Researcher: The target is a peptidase S24/S26A/S26B/S26C domain-containing protein from Nitrospirota: MLLRTPPIKPERLGKANYFALRVRGDSMIGAGINEDDHVIVQQQETARNGDIVVALLGDETTVKFLRISGKELFLEAANPAYPPIPFTAKAHEPKILGRVVGLYRSIP

The starting binder is a nanobody, numbered sequentially along its chain: DVQLVESGGGLVHPGGSLRLSCAASGRTSIIKIMGWFRQAPGKDREFVAAIRWSDGSTYYADSVQGRFTISRDNDKNSVYLQMNSLKPEDTAVYYCAANSIALLVLNDEYYSYWGRGTQVTVSS

Backbone model:
Amino acid sequence: MLLRTPPIKPERLGKANYFALRVRGDSMIGAGINEDDHVIVQQQETARNGDIVVALLGDETTVKFLRISGKELFLEAANPAYPPIPFTAKAHEPKILGRVVGLYRSIP
Amino acid sequence: DVQLVESGGGLVHPGGSLRLSCAASGRTSIIKIMGWFRQAPGKDREFVAAIRWSDGSTYYADSVQGRFTISRDNDKNSVYLQMNSLKPEDTAVYYCAANSIALLVLNDEYYSYWGRGTQVTVSS
């Protein structure tokens, strides 16, 4: 689960816009993304297999791997405590908000 | 289930234009996204453009942005690719593709429905 406080103001680099989101929870700890890190996100609606994406599922945002297995598409955590989330088109039309391209971590 | 048929390919000089069409038939109500891929000889098949059926939003590969325009006709279950300012690098077989989930994933294995392809050749 991601929280948006405080976001890094989007910055144009070439033809892309970027923003940051503060990470809540531990679903991506196996990918080195810890609670309270800020992920740097390239704003885009596109994705490829293996990207770490920020996805909107209903009213919640989440950071996960995008995975394609056979003809199935799902969001995968980097933490075995979290089951994969298959994409379905019915009641909750999921959206990709961007691709994670970096992170920064505050040293308390 | 769903059938996709492309048309409109051909030979054109650099700087020229072509318009590709793709008509869907069968269980077309399940289609949520349609688009185009292309494959040049000796290369992997690559994403070109897509349109989301629900809201008509469009997406383009960087290599064609500003030159190609995807559009749709809901009544005919068809999409079109207007290709302007064509370059020799655009020479490829162009495939229509569709999927039942409206996510824009650029990997070709994501798409469940494919046409047989139409050849586009850009040559002096």
């Amino acid at each position: 689960m991601l929280l948006r406080t405080p976001p890094i103001k989007p910055e144009r680099l070439g033809k892309a816009n970027y923003f940051a989101l503060r990470v809540r929870g531990d679903s991506m700890i196996g990918a080195g993304i810890n609670e309270d890190d800020h992920v740097i996100v390239q704003q885009q609606e596109t994705a490829r297999n293996g990207d770490i994406v920020v996805a909107l599922l209903g009213d919640e945002t989440t950071v996960k791997f995008l995975r394609i297995s056979g003809k199935e598409l799902f969001l995968e955590a980097a933490n075995p405590a979290y089951p994969p989330i298959p994409f379905t088109a019915k009641a909750h039309e999921p959206k990709i908000l961007g691709r994670v391209v970096g992170l920064y971590r505050s040293i308390p | 289930d769903v059938q996709l048929v492309e048309s409109g390919g051909g030979l054109v000089h650099p700087g020229g234009s072509l318009r590709l069409s793709c008509a869907a038939s069968g269980r077309t109500s399940i289609i949520k996204i349609m688009g185009w891929f292309r494959q040049a000889p000796g290369k992997d098949r690559e994403f070109v453009a897509a349109i989301r059926w629900s809201d008509g939003s469009t997406y383009y590969a960087d290599s064609v942005q500003g030159r190609f325009t995807i559009s749709r006709d809901n009544d005919k279950n068809s999409v079109y690719l207007q290709m302007n300012s064509l370059k020799p690098e655009d020479t490829a077989v162009y495939y229509c593709a569709a999927n039942s989930i409206a996510l824009l994933v650029l990997n070709d294995e994501y798409y469940s429905y494919w046409g047989r392809g139409t050849q586009v050749t850009v040559s002096s």

Where do they meet?

Modeller: At a target loop, Glu45 to Asn49, and a neighbouring patch that includes the strand residues Leu66, Ile68 and Leu73. The binder's CDR3 runs along the loop, with Leu104 and Leu106 hydrogen-bonding backbone to backbone with target Ala47. From CDR2, Arg52 and Tyr59 reach target Glu45. All structures and binding outcomes here are predictions from modelled complexes, not measurements.

Researcher: Each step mutates the working design, the best so far. After Ile101→Asp in CDR3, does the binder bind more or less avidly?

Modeller: Much more avidly, the predictions suggest, and this becomes the working design. Ile101 only grazes target Phe87 and Ala89, and Asp101 has no stable contact, though binder Tyr110 now rests against target Lys71. Shedding an underused hydrophobic side chain may help the loop settle, but the contacts hardly explain so large a gain.

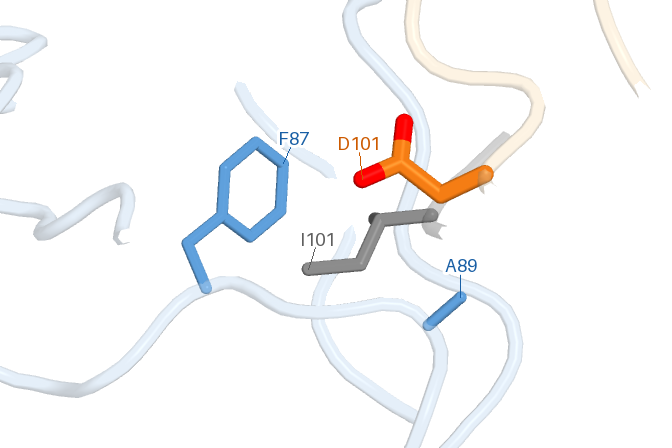
Ile101→Asp near target Phe87 and Ala89, with the old side chain gray, the new one orange and target residues blue. Only one of the repeated predictions is pictured each time, with dashes for its possible hydrogen bonds; the text counts only contacts that most of the models share.

Researcher: Does Asn107→Asp retain, exceed or fall short of the working design's binding?

Modeller: It is predicted to retain it, so the working design stands. Both side chains lie against target Arg48, Asn49 and Ile68 and hydrogen-bond to the Asn49 backbone. They are nearly the same shape, and the added charge forms no salt bridge with Arg48.

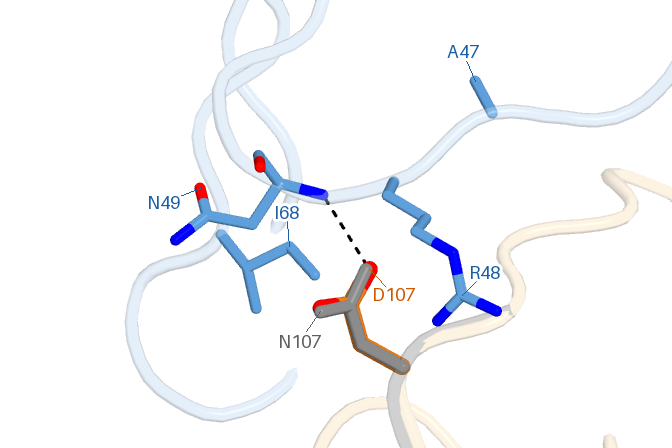
Asn107→Asp beside target Arg48, Asn49 and Ile68.

Researcher: Gain, loss or no change from Arg52→Lys + Leu106→Phe + Ser112→Tyr?

Modeller: A large predicted loss, with no reliable bound arrangement. In the working design, Arg52 forms a salt bridge with target Glu45, Leu106 nestles against Thr46 and Arg48, and Ser112 brushes Lys71. Lysine keeps the charge but has less reach, and either new ring could crowd the interface. Their effects cannot be separated.

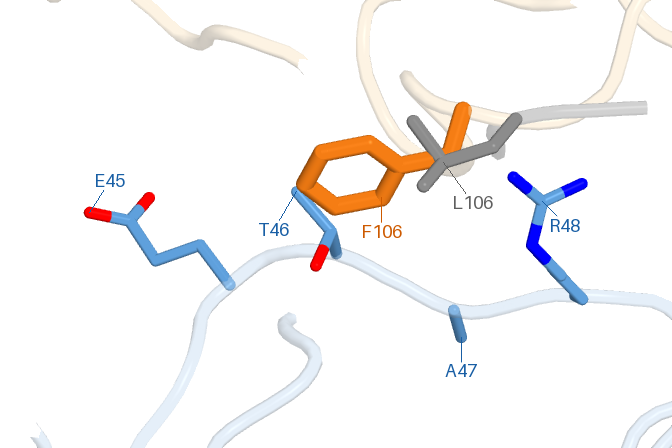
Leu106→Phe, overlaid on the earlier design's pose, near target Thr46, Ala47 and Arg48.

Researcher: What is the net effect of Arg52→Gly + Leu104→Asp + Val105→Ile?

Modeller: A heavy net loss in predicted binding, and the complex is too uncertain to read. Glycine cannot bridge to target Glu45, and aspartate puts a negative charge where Leu104 lies against Glu45 and Thr46. Val105, which contacts target Leu73, changes more conservatively, but no mutation is isolated here.

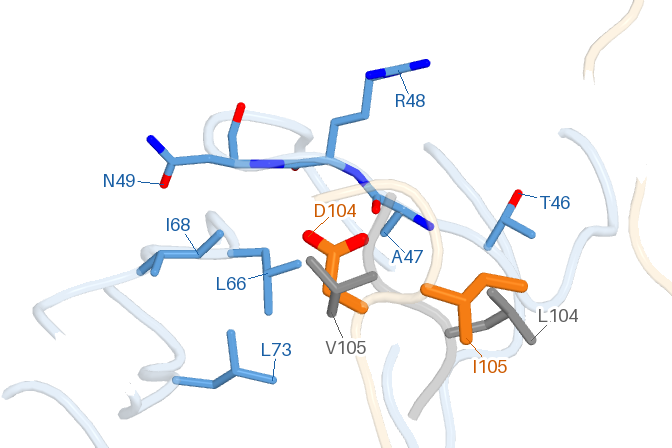
Leu104→Asp + Val105→Ile, overlaid on the earlier design's pose, near target Thr46, Ala47 and Leu73.

Researcher: With Leu104→Glu alone, is binding more or less avid?

Modeller: Far less avid, by prediction, with no dependable placement on the target. Leu104 covers target Glu45 and Thr46 while its backbone pairs with Ala47. A carboxylate there would probably lose water and face repulsion from Glu45. That could apply to the aspartate in the previous step too.

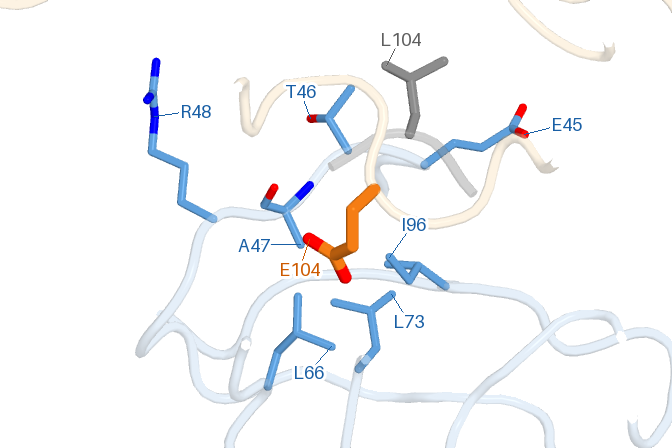
Leu104→Glu, overlaid on the earlier design's pose, near target Glu45, Thr46 and Ala47.

Researcher: How does Val105→Ile + Asn107→Asp compare with the working design?

Modeller: It exceeds it in predicted binding, and both mutations carry forward. Ile105 contacts target Leu73 as valine does, Asp107 keeps asparagine's contacts, and binder Leu103 loses touch with Leu73. Since Asp107 alone is neutral, isoleucine is the likelier contributor, its extra carbon perhaps fitting the hydrophobic patch more snugly.

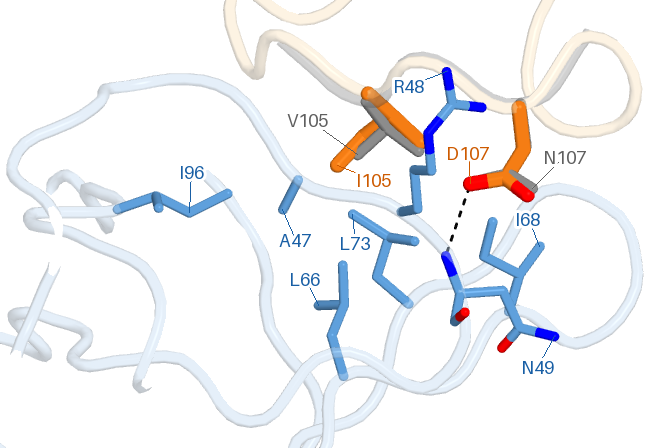
Val105→Ile + Asn107→Asp among target Arg48, Asn49, Ile68 and Leu73.

Researcher: Is Leu103→Tyr + Asp107→Tyr a gain, a loss or no change?

Modeller: A steep computed loss, leaving no trustworthy complex. Leu103 normally sits against target Phe87 and Pro94, and Asp107 hydrogen-bonds to the Asn49 backbone. Tyrosine may be too bulky in either place, and at 107 it is unlikely to reproduce that short-range bond.

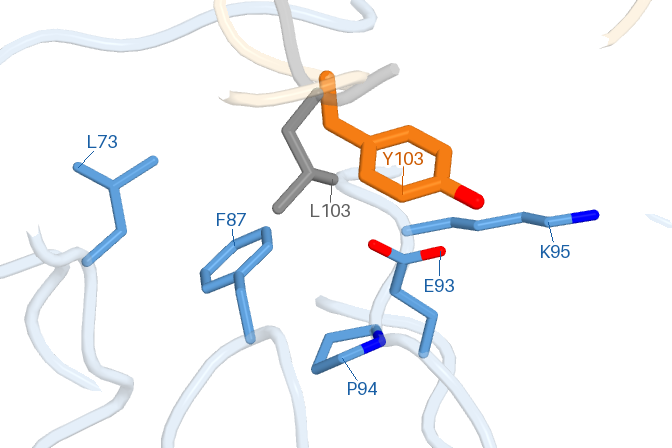
Leu103→Tyr near target Leu73, Phe87 and Pro94.

Researcher: What net effect does Tyr59→Phe + Asp101→Ser have?

Modeller: Essentially none is predicted, and neither mutation is adopted. Phe59 gives up tyrosine's hydrogen bond to target Glu45 but still lies across Glu45 and Thr46. Ser101, like aspartate, has no lasting contact, and binder Tyr110 leaves target Glu72. Unless the mutations offset each other, the hydroxyl at 59 and the charge at 101 seem dispensable.

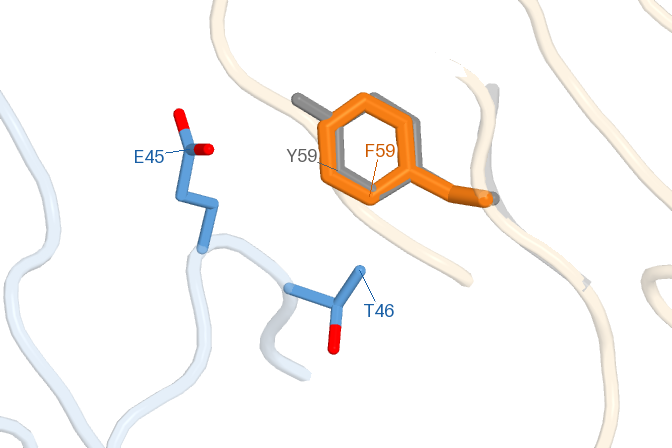
Tyr59→Phe beside target Glu45 and Thr46.

Researcher: After Tyr59→Asn + Ile105→Tyr + Glu109→Tyr, is the target bound more or less avidly?

Modeller: Much less avidly, it seems, as the prediction settles on no clear pose. Asparagine removes the ring lying on target Glu45 and Thr46. Meanwhile, large rings replace Ile105, against target Leu73, and Glu109, which touches Ile68 and hydrogen-bonds to Lys71 through its backbone. Lost packing, crowding or both could be responsible.

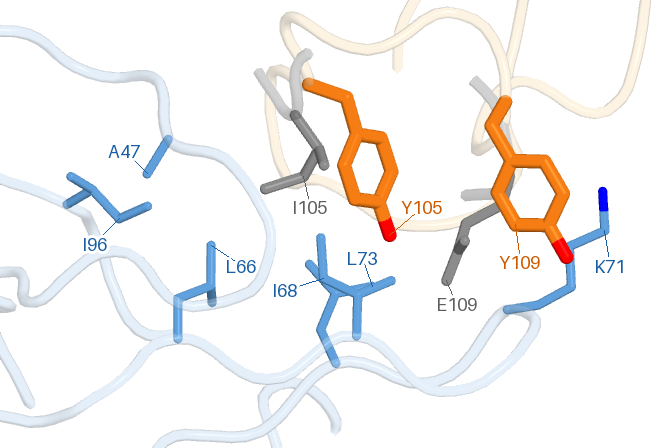
Ile105→Tyr + Glu109→Tyr near target Ile68, Lys71 and Leu73.

Researcher: Does Tyr59→Phe + Leu104→Ile + Tyr111→Trp match, exceed or fall short of the working design?

Modeller: Its modelled binding exceeds it, and all three mutations join the working design. Phe59 stays on target Glu45 and Thr46 without the hydrogen bond. Ile104 preserves the Thr46 contact and backbone pairing with Ala47, and Trp111 keeps the backbone hydrogen bond to Lys71. No new contact explains the gain, and no single mutation can claim it.

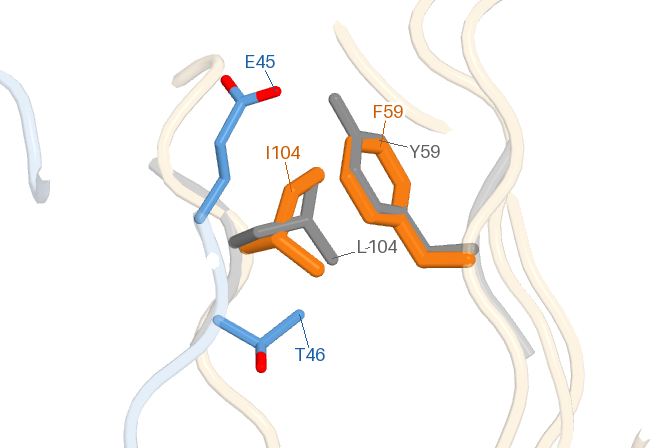
Tyr59→Phe + Leu104→Ile beside target Glu45 and Thr46.

Researcher: Gain, loss or no change from Leu106→Tyr + Ser112→Asn?

Modeller: A large predicted loss, and the binder shifts. Tyr106 still touches target Arg48 but loses Thr46 and the backbone bond to Ala47. Binder Phe59 leaves Glu45 and Thr46, and Ile104 slides from Thr46 to Ile68 and Leu73. Asn112 now leans on Lys71 and the Leu103 backbone bonds to Thr46, apparently without compensating. The ring at 106 may pry the paired backbones apart, though it is not tested alone.

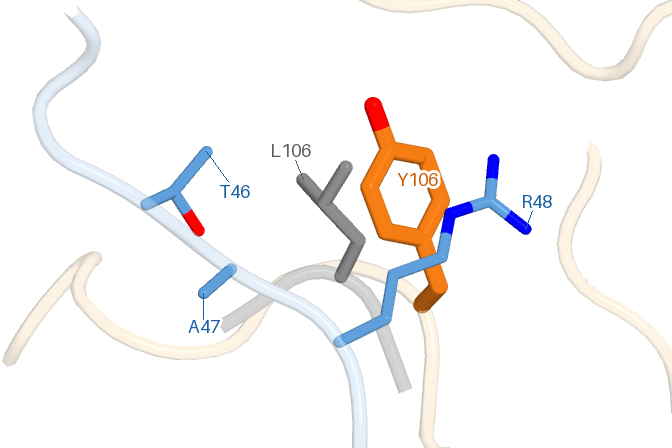
Leu106→Tyr beside target Thr46, Ala47 and Arg48.

Researcher: What is the net effect of Phe59→Leu + Asp101→Gly + Leu106→Tyr?

Modeller: A severe net loss in computed binding, with no credible docking. Leucine replaces the flat ring on target Glu45 and Thr46, and glycine may loosen CDR3 where Asp101 skims Thr88. Tyrosine again replaces the leucine against Thr46 and Arg48. Every variant with a ring at 106 fares badly, although each carries other mutations.

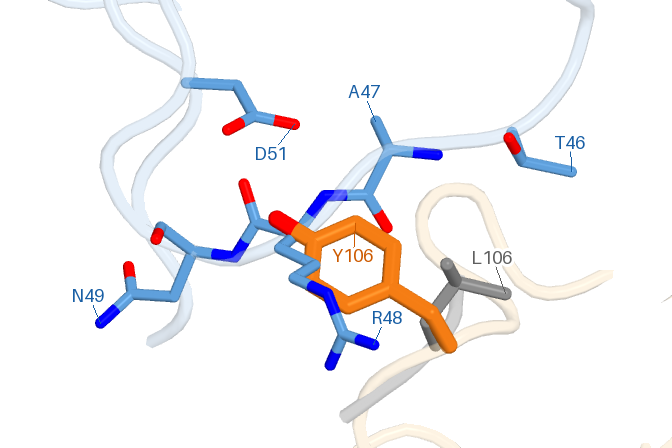
Leu106→Tyr, overlaid on the earlier design's pose, near target Thr46, Ala47 and Arg48.

Researcher: Does Arg52→Tyr + Phe59→Asn + Ser112→Gln bind more or less avidly?

Modeller: Less avidly, according to the prediction. Tyr52 offers target Glu45 a hydrogen bond in place of the salt bridge, Asn59 keeps Thr46 but loses Glu45, and Gln112 lacks even serine's faint touch on Lys71. A looser hold on Glu45 is a plausible cause.

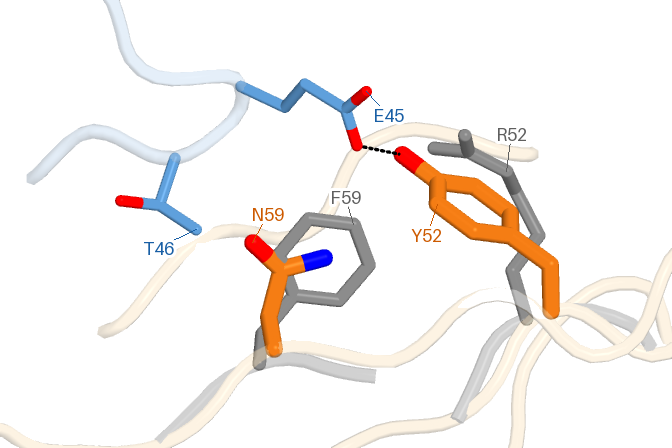
Arg52→Tyr + Phe59→Asn beside target Glu45 and Thr46.

Researcher: Does Phe59→Met + Asp101→Ser retain, exceed or fall short of the working design's binding?

Modeller: It is expected to fall short. Met59 still contacts target Glu45 and Thr46, while Ser101 loses only a glancing touch on Thr88, so the contacts explain little. Serine appears in a neutral pair earlier, which hints that flexible methionine is a poorer cover than a rigid ring.

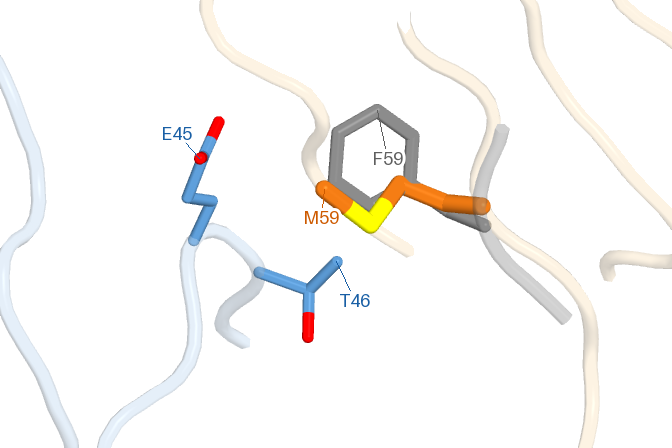
Phe59→Met beside target Glu45 and Thr46.

Researcher: Is Ile104→Ser + Leu106→Ser a gain, a loss or no change?

Modeller: A major predicted loss, and the binder's position becomes uncertain. Both original residues press on target Thr46 and pair with the Ala47 backbone, with Leu106 also reaching Arg48. Serine has the same backbone groups, so the pairing probably needs hydrophobic side chains to support it and shield it from water.

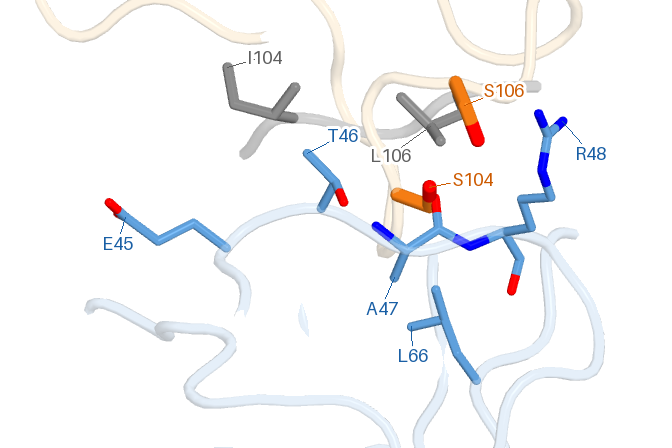
Ile104→Ser + Leu106→Ser, overlaid on the earlier design's pose, near target Thr46, Ala47 and Arg48.

Researcher: What is the net effect of Arg52→Gln + Leu106→Gly?

Modeller: A large net loss is predicted, with no convincing bound structure. Neutral glutamine cannot form the salt bridge to target Glu45. Glycine removes the side chain resting on Thr46 and Arg48 and makes the backbone facing Ala47 more flexible. Either could account for it.

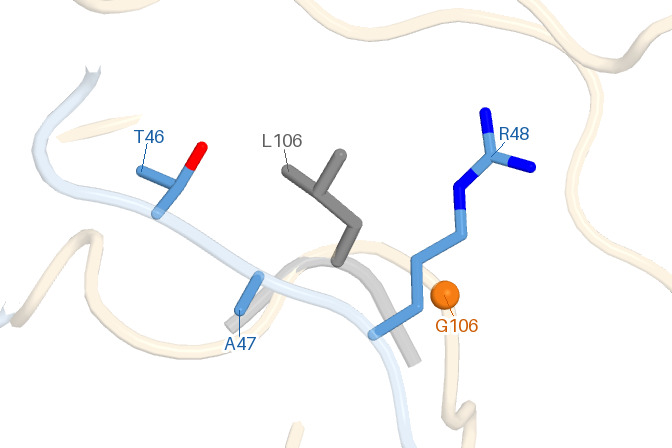
Leu106→Gly near target Thr46, Ala47 and Arg48.

Researcher: After Asp107→Leu, does the binder bind more or less avidly?

Modeller: Far less avidly in the modelled complex. Leu107 keeps target Ile68 but loses Arg48, Asn49 and the hydrogen bond to the Asn49 backbone. Binder Ile105 picks up Ile68, while Glu109 loses it and Tyr110 leaves Glu72. Since asparagine and aspartate perform alike, this position seems to need a small hydrogen-bonding group more than a charge.

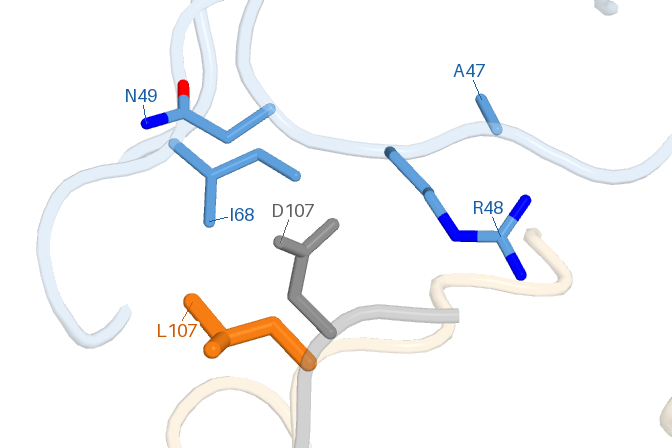
Asp107→Leu near target Arg48, Asn49 and Ile68.

Researcher: Which design comes out best overall?

Modeller: The one carrying Tyr59→Phe + Ile101→Asp + Leu104→Ile + Val105→Ile + Asn107→Asp + Tyr111→Trp. It has a confidently modelled interface and far better predicted binding than the start: DVQLVESGGGLVHPGGSLRLSCAASGRTSIIKIMGWFRQAPGKDREFVAAIRWSDGSTFYADSVQGRFTISRDNDKNSVYLQMNSLKPEDTAVYYCAANSDALIILDDEYWSYWGRGTQVTVSS

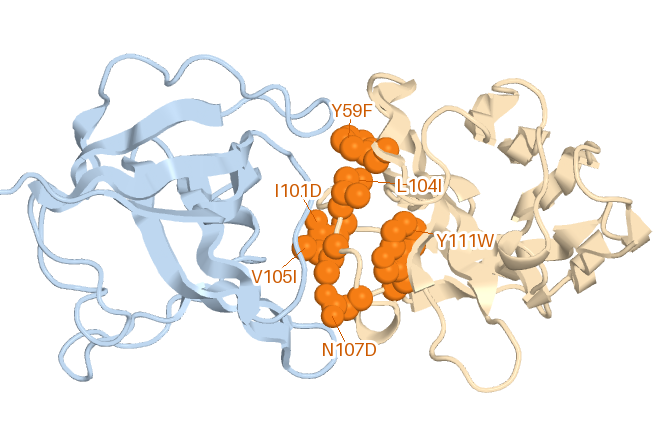
The whole final complex, with the target pale blue, the binder pale orange and side chains that differ from the start as orange spheres.

Researcher: What does this target want from a binder?

Modeller: The predictions favor a CDR3 that pairs with the target's Ala47 backbone through positions 104 and 106, with isoleucine or leucine at 104 and leucine at 106 covering Thr46. They favor isoleucine at 105 against target Leu73, and aspartate or asparagine at 107 to bond to the Asn49 backbone. In CDR2, they prefer arginine at 52 to bridge to target Glu45, with phenylalanine or tyrosine alongside at 59.

Around that core, binder Leu103 meets target Phe87, Pro94 and Ile96, and binder residues 109 to 111 hold the stretch from Ile68 to Leu73. Position 101 barely engages the target and does better with aspartate than isoleucine.

The clearest things to avoid are an acid at 104 and a hydrophobic replacement at 107. On evidence from combined mutations only, the predictions also disfavor rings at 103 and 105 to 107, tiny side chains at 104 or 106, and giving up Arg52 or the ring at 59.